Q: How does an antibody grip a helical surface where methionine, leucine and tyrosine lie among aspartates and exposed backbone groups? That is the problem posed by this helix-turn-helix protein from Eubacteriales.

The target is: MENKFASRLKILRMSHRMTQDQVANYLGASRQAIANYEHGKRECGIDSLIMLSDLFGVTVDYLVGHSDEKN

The starting antibody Fv is: VH: QVQLQQSGPRLVRPSQTLSLTCAISGDSITERFIFWSWIRQSPSRGLEWLGRTRYTDRWRNDYAVSVKSRITVNPDTSRNQFTLQLNSVTPEDTALYYCARGTVLNFAFDIWGQGTLVTVSS VL: QSALTQPASVSGSPGQSITISCTGTSSDVRNLNLVSWYQQHPDKAPKVLLYEVSKRPSGVSSRFSGSKSGNTASLTISGLQAEDQADYHCSSRAGFGRLVFGGGTKLTVL

Modelled complex:
Amino acid sequence: MENKFASRLKILRMSHRMTQDQVANYLGASRQAIANYEHGKRECGIDSLIMLSDLFGVTVDYLVGHSDEKN
Amino acid sequence: QVQLQQSGPRLVRPSQTLSLTCAISGDSITERFIFWSWIRQSPSRGLEWLGRTRYTDRWRNDYAVSVKSRITVNPDTSRNQFTLQLNSVTPEDTALYYCARGTVLNFAFDIWGQGTLVTVSS
Amino acid sequence: QSALTQPASVSGSPGQSITISCTGTSSDVRNLNLVSWYQQHPDKAPKVLLYEVSKRPSGVSSRFSGSKSGNTASLTISGLQAEDQADYHCSSRAGFGRLVFGGGTKLTVL
Repeated sequence: MENKFASRLKILRMSHRMTQDQVANYLGASRQAIANYEHGKRECGIDSLIMLSDLFGVTVDYLVGHSDEKN
Repeated sequence: QVQLQQSGPRLVRPSQTLSLTCAISGDSITERFIFWSWIRQSPSRGLEWLGRTRYTDRWRNDYAVSVKSRITVNPDTSRNQFTLQLNSVTPEDTALYYCARGTVLNFAFDIWGQGTLVTVSS
Repeated sequence: QSALTQPASVSGSPGQSITISCTGTSSDVRNLNLVSWYQQHPDKAPKVLLYEVSKRPSGVSSRFSGSKSGNTASLTISGLQAEDQADYHCSSRAGFGRLVFGGGTKLTVL
């Protein structure tokens, strides 16, 4: 089963021309944490989901794969 | 270069709305990764971040918990400026108010307005 | 109450080094990767000295350096000069993308 959070995070990051380090700094996490999220090895917390929603201008539902609608 | 110019009244009566304007030159209010904030300073509380507005594919606002029920930060793209509205002010809202430019990438404020001392008094 | 604690005042003599601390006091500010420091002279707006813990903007002297350990960030001013007498503020990202400032530190150069 595809991890939609992992794939959507990576696509959103790359489409916004951000490095893993820049997303990590934004969340207050390590670059390795972002890599783990994008490879489906770990999930981020609620605060980070809200911050990613704000950063990329998409809904939390989209980020976690509950909806395919970005808004 | 990027500059922030503040304007607005310096005296506001209790229970009224405090309104300040910050005009932006040398940058666009819709600049990518940039947020536009209001920060105030008083002897008793020091520097206090109040809130911000930020453009992505829509306007997103974030406010400090302490003022969330009373504050609005409004962007104006056509005039390239943003405003602070703080409702129901009391003398404890007397402070030096700054607007400031920051970035979501590091949360630093690199450009500040000149400051506006607002007194809330009868 | 600030979620970031700074000493109210510090002092030093010209040529000495001093350090100002900024400590996160809640889980909301324990990730201090994005601490900024501001210098504020009397009647002036704050000016950013450091961002992302230790990075200096163009035009800021290398006498200003920053570090962190655990939940405490530090600003160090080496070769203290009379013009360094000012207020110093730290700031950090807080939960839900909010921002917090420390209470400020008055530096006196004696």

A: It has to cover the greasy patches while giving polar groups suitable partners. All structures and binding effects here are computed, not measured. HC and LC mark the binder's heavy and light chains, each numbered sequentially; residues without a chain label are the target's.

Q: HC R32, in CDR-H1, rests against H16 and hydrogen-bonds to its backbone, close to the similarly charged R17. What's the verdict on HC R32S?

A: Unfavourable, with weaker predicted binding. No reliable pose emerges, but serine may give up the H16 contact without offering anything in return.

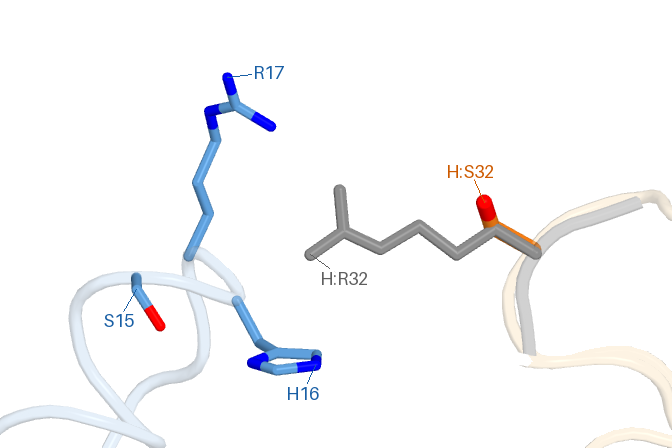
HC R32S is overlaid on the earlier pose near H16 and R17, with the old side chain gray, the new one orange and target residues blue. Only one of the repeated predictions is pictured each time, with dashes for its possible hydrogen bonds; the text counts only contacts that most of the models share.

Q: HC V104, in CDR-H3, sits against L55. Is HC V104W likely to strengthen binding?

A: No, it is predicted to weaken it greatly. The variant cannot be placed with confidence; the indole may be too bulky for valine's spot.

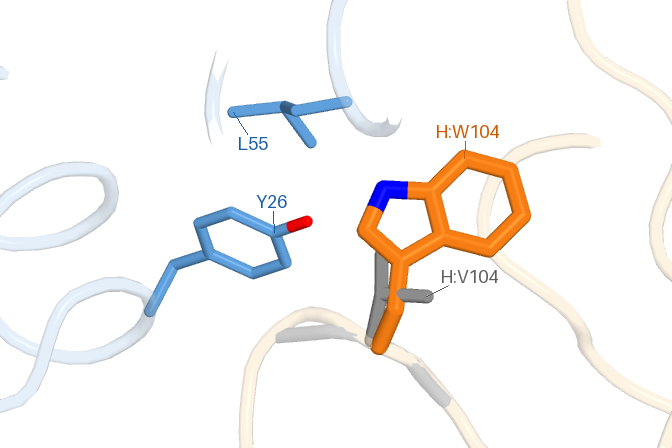
HC V104W is overlaid on the earlier pose beside Y26 and L55.

Q: LC N33, in CDR-L1, grazes G28. Is the LC N33M variant a better binder than the running best?

A: No, it's predicted to be poorer. Its pose is uncertain, though losing a side chain that readily hydrogen-bonds could matter.

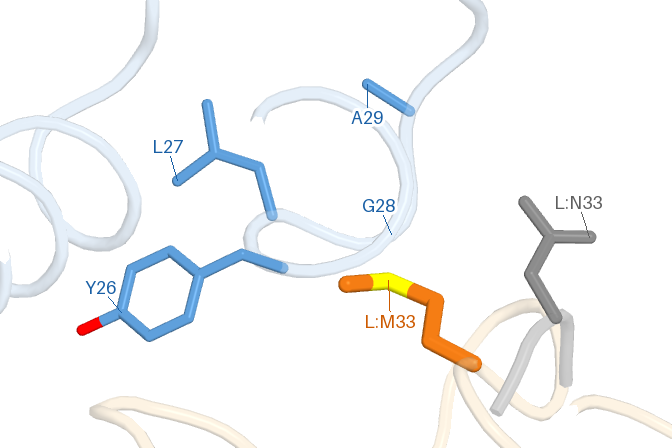
LC N33M is overlaid on the earlier pose near Y26, L27 and G28.

Q: Back at HC R32, against H16 and near R17, what's the verdict on HC R32D?

A: Favourable: predicted binding improves, and the mutation is carried forward. Aspartate only brushes H16. Since serine also removes the positive charge and fares worse, the gain probably involves placing a negative charge in R17's neighbourhood.

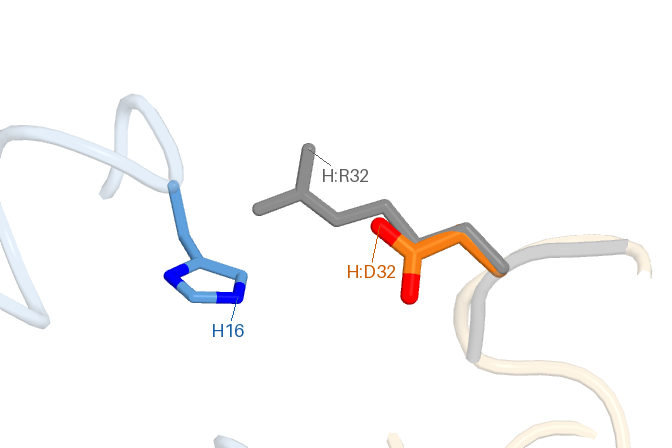
HC R32D appears beside H16, with the old binder overlaid on the new pose.

Q: LC N33 now hydrogen-bonds to the N25 backbone. Is LC N33Y likely to strengthen binding?

A: No, the prediction is about neutral, so asparagine stays. Tyrosine bonds to the Y26 and L27 backbones and lies against both residues and G28. However, LC L34 loses its Y26 contact, which may cancel the gain.

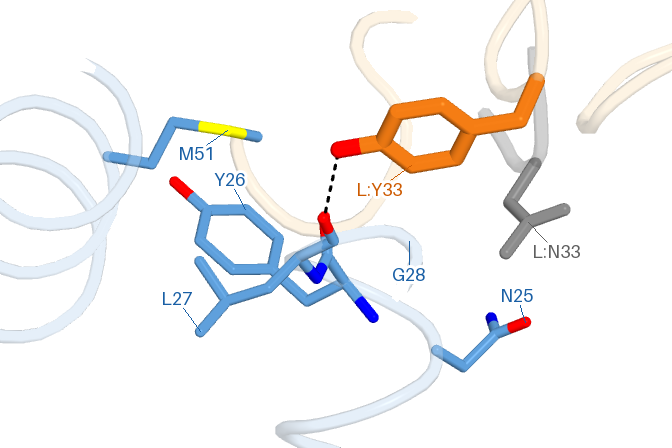
LC N33Y is shown with N25, Y26, L27 and G28.

Q: HC F33, in CDR-H1, leans on H16 and L55. Does HC F33N make a better binder than the running best?

A: Yes, it's predicted to be better, and it is kept. Asparagine hydrogen-bonds to both the backbone and side chain of H16, suggesting that this histidine prefers polar partners. Elsewhere, HC D32 bonds to H16, HC L105 meets Q22, and LC R93 switches its salt bridge from D47 to D54. Packing is lost between HC F107 and Y26, and between LC F96 and I50.

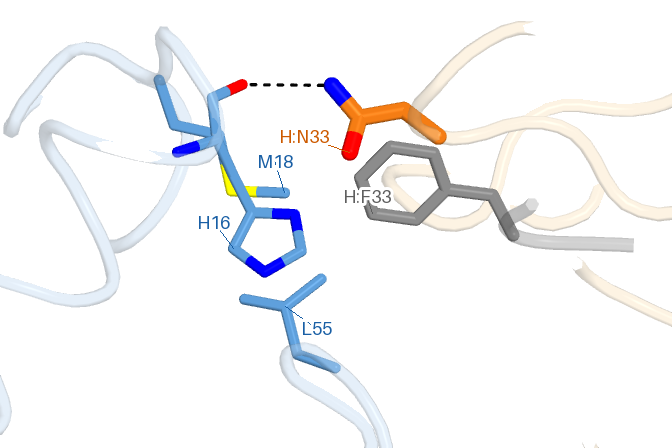
HC F33N is shown with H16, M18 and L55.

Q: With HC N33 making those two bonds to H16, what's the verdict on HC N33L?

A: Unfavourable, with weaker computed binding. Leucine nestles against H16 and M18, and several contacts shift elsewhere. It is about asparagine's size but nonpolar, so the missing hydrogen bonds are the likely cost.

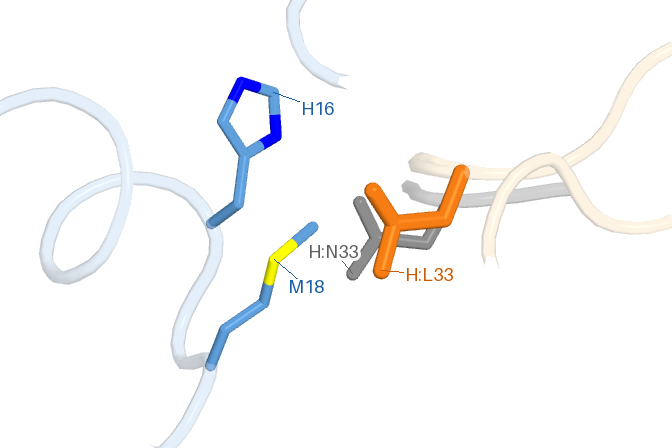
HC N33L is shown with H16 and M18.

Q: HC F107, in CDR-H3, now only skims Y26. Is HC F107N likely to strengthen binding?

A: No, it is expected to be neutral, so phenylalanine stays. Asparagine finds no lasting contact. LC F96 gains contacts with I50 and D54 while polar links to H16, D47 and Y26 disappear, perhaps an even trade.

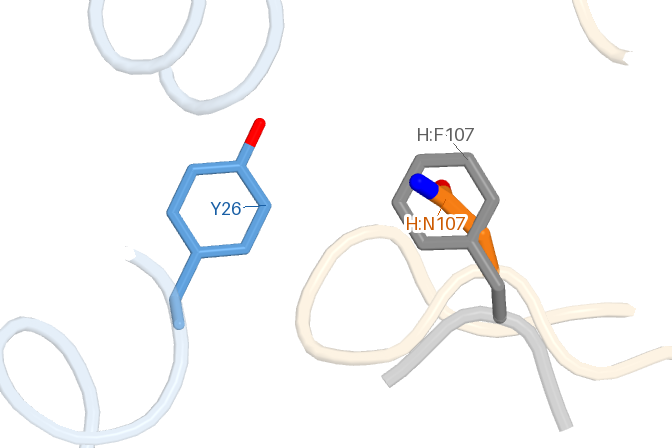
HC F107N is shown with Y26.

Q: LC F96, in CDR-L3, lightly touches D54. Is the LC F96Y variant a better binder than the running best?

A: Yes, by prediction, and it becomes the running best. Tyrosine adds a hydroxyl but touches D54 just as lightly, and LC G97 loses its backbone hydrogen bond to D54. These contacts don't explain the gain.

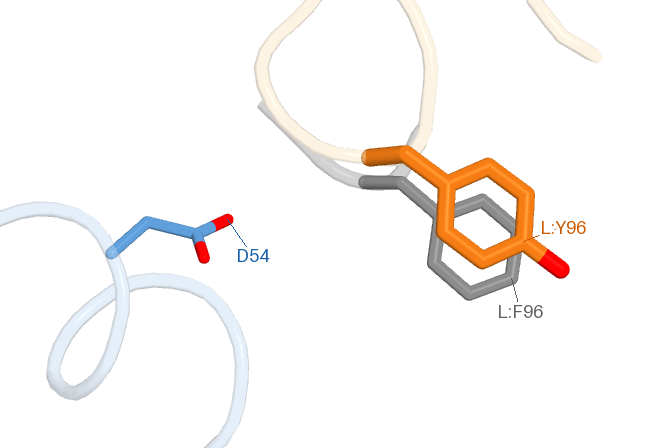
LC F96Y is shown with D54.

Q: HC D57, in CDR-H2, makes glancing contact with K70 and N71. What's the verdict on HC D57S?

A: Unfavourable: modelled binding weakens. Serine has no steady partner on the target, and a loose attraction between aspartate and K70 may be what is lost.

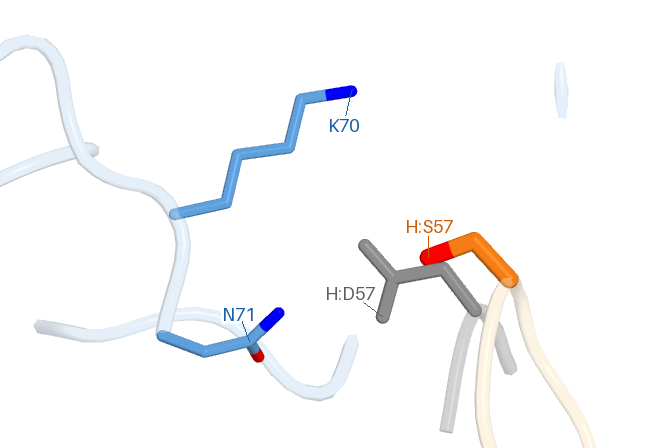
HC D57S is shown with K70 and N71.

Q: LC G97, in CDR-L3, just reaches D54. Is LC G97R likely to strengthen binding?

A: Yes, that is the prediction, and the mutation is kept. Arginine lies against D54 and forms a salt bridge with it, the probable source of the gain. LC R93 leaves D54 to bond with the Y26 backbone in place of LC N33, while HC L105 settles onto L55 and HC F107 onto Y26.

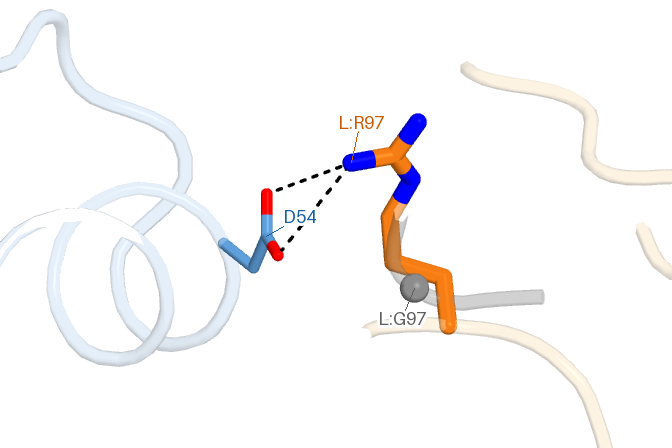
LC G97R is shown with D54.

Q: LC R93, in the same loop, presses on Y26 as well as bonding to its backbone. Does LC R93L make a better binder than the running best?

A: No, it's predicted to be far poorer. Leucine keeps the Y26 packing but cannot make the hydrogen bond, so greasy contact alone seems insufficient. HC D32 also trades its H16 bond for a salt bridge with R17, and HC L105 comes off L55.

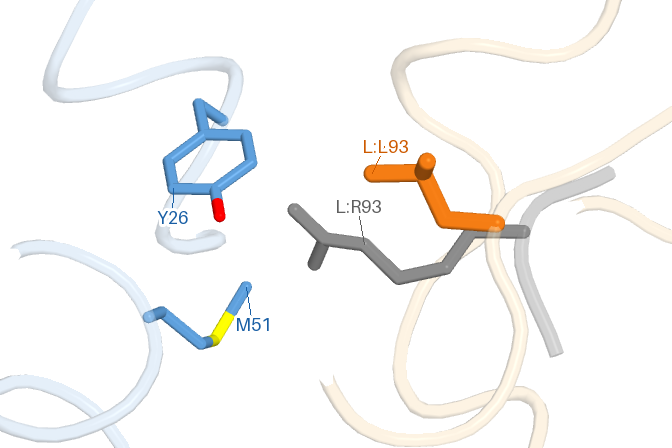
LC R93L is shown with Y26 and M51.

Q: HC L105, in CDR-H3, contacts M18, Q22 and L55. What's the verdict on HC L105I?

A: Neutral. Predicted binding is essentially unchanged, so leucine stays. Isoleucine keeps those partners and adds Y26, while HC V104 loses L55 amid other shifts. Either isomer apparently suits this patch.

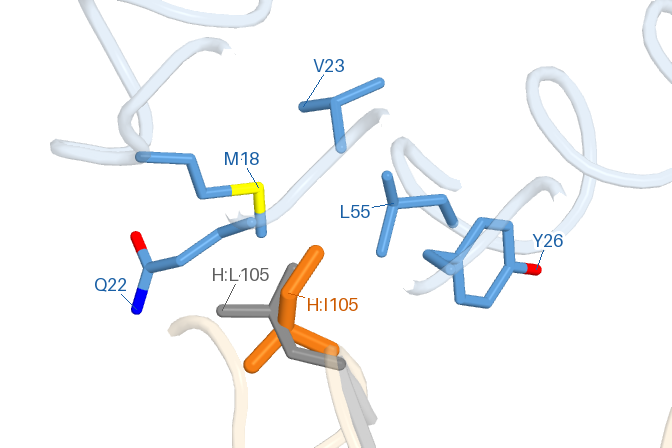
HC L105I is shown with M18, Q22, Y26 and L55.

Q: HC R54, in CDR-H2, hydrogen-bonds to the D54 and L55 backbones. Is HC R54Y likely to strengthen binding?

A: No, much weaker binding is predicted. There is no dependable pose to inspect, but one hydroxyl probably cannot replace a guanidinium group that donates bonds to neighbouring carbonyls.

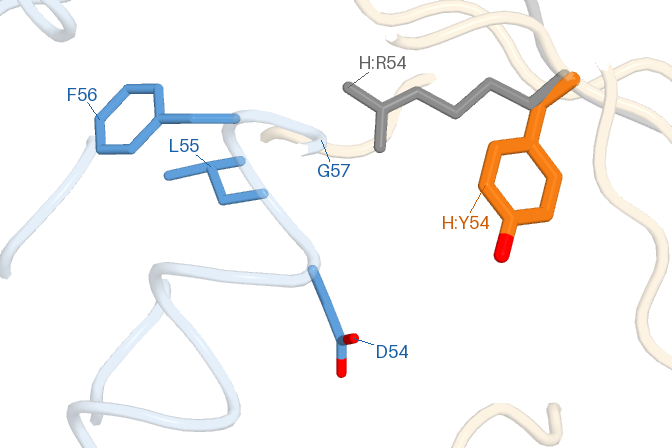
HC R54Y is overlaid on the earlier pose near D54, L55, F56 and G57.

Q: In the running best, LC Y96 now hydrogen-bonds to D47 and lies across D47, I50 and M51. Is the LC Y96L variant a better binder?

A: No, it's modelled as poorer. Leucine still covers I50 and M51 but loses D47. Tyrosine outranks both leucine and phenylalanine here, which suggests that its hydroxyl matters.

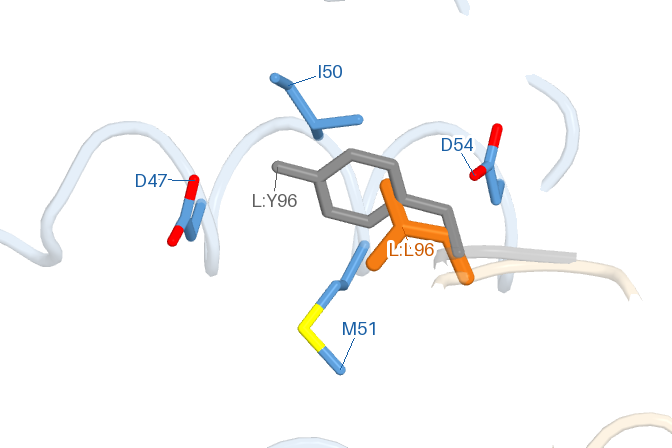
LC Y96L is shown with D47, I50, M51 and D54.

Q: Which variant ranks highest overall?

A: The one carrying HC R32D, HC F33N, LC F96Y and LC G97R. Its predicted binding is far better than the start's, and its interface is modelled with confidence.

Its sequence is: VH: QVQLQQSGPRLVRPSQTLSLTCAISGDSITEDNIFWSWIRQSPSRGLEWLGRTRYTDRWRNDYAVSVKSRITVNPDTSRNQFTLQLNSVTPEDTALYYCARGTVLNFAFDIWGQGTLVTVSS VL: QSALTQPASVSGSPGQSITISCTGTSSDVRNLNLVSWYQQHPDKAPKVLLYEVSKRPSGVSSRFSGSKSGNTASLTISGLQAEDQADYHCSSRAGYRRLVFGGGTKLTVL

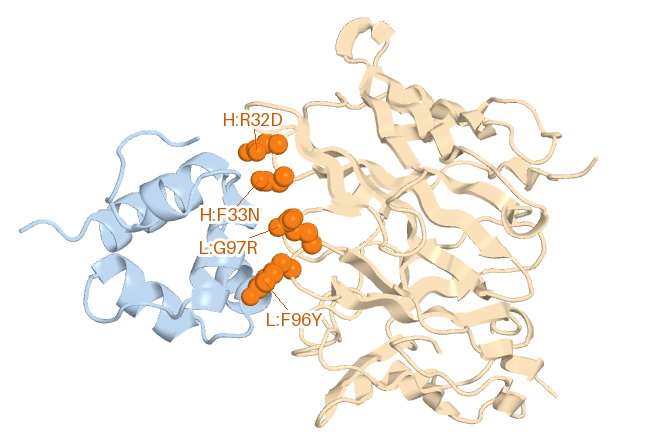
The whole final complex shows the target in pale blue and the binder in pale orange, with side chains that differ from the start as orange spheres.

Q: What does this target want from a binder?

A: The predictions favor a hydrophobic centre surrounded by matched polar groups. In the centre, aliphatic side chains at HC 104 and HC 105 cover L55 and M18, while HC F107 and LC L34 meet Y26. Around them, H16 is best served by aspartate at HC 32 and asparagine at HC 33. Arginines at HC 54 and LC 93 bond to the target's backbone, another at LC 97 pairs with D54, and tyrosine at LC 96 spans D47, I50 and M51.

The predictions also favor keeping the acid at HC 57 and a hydrogen-bonding side chain at LC 33. They argue against great bulk at HC 104, tyrosine at HC 54, and swapping hydrogen-bonding side chains for purely greasy ones, even where the packing survives.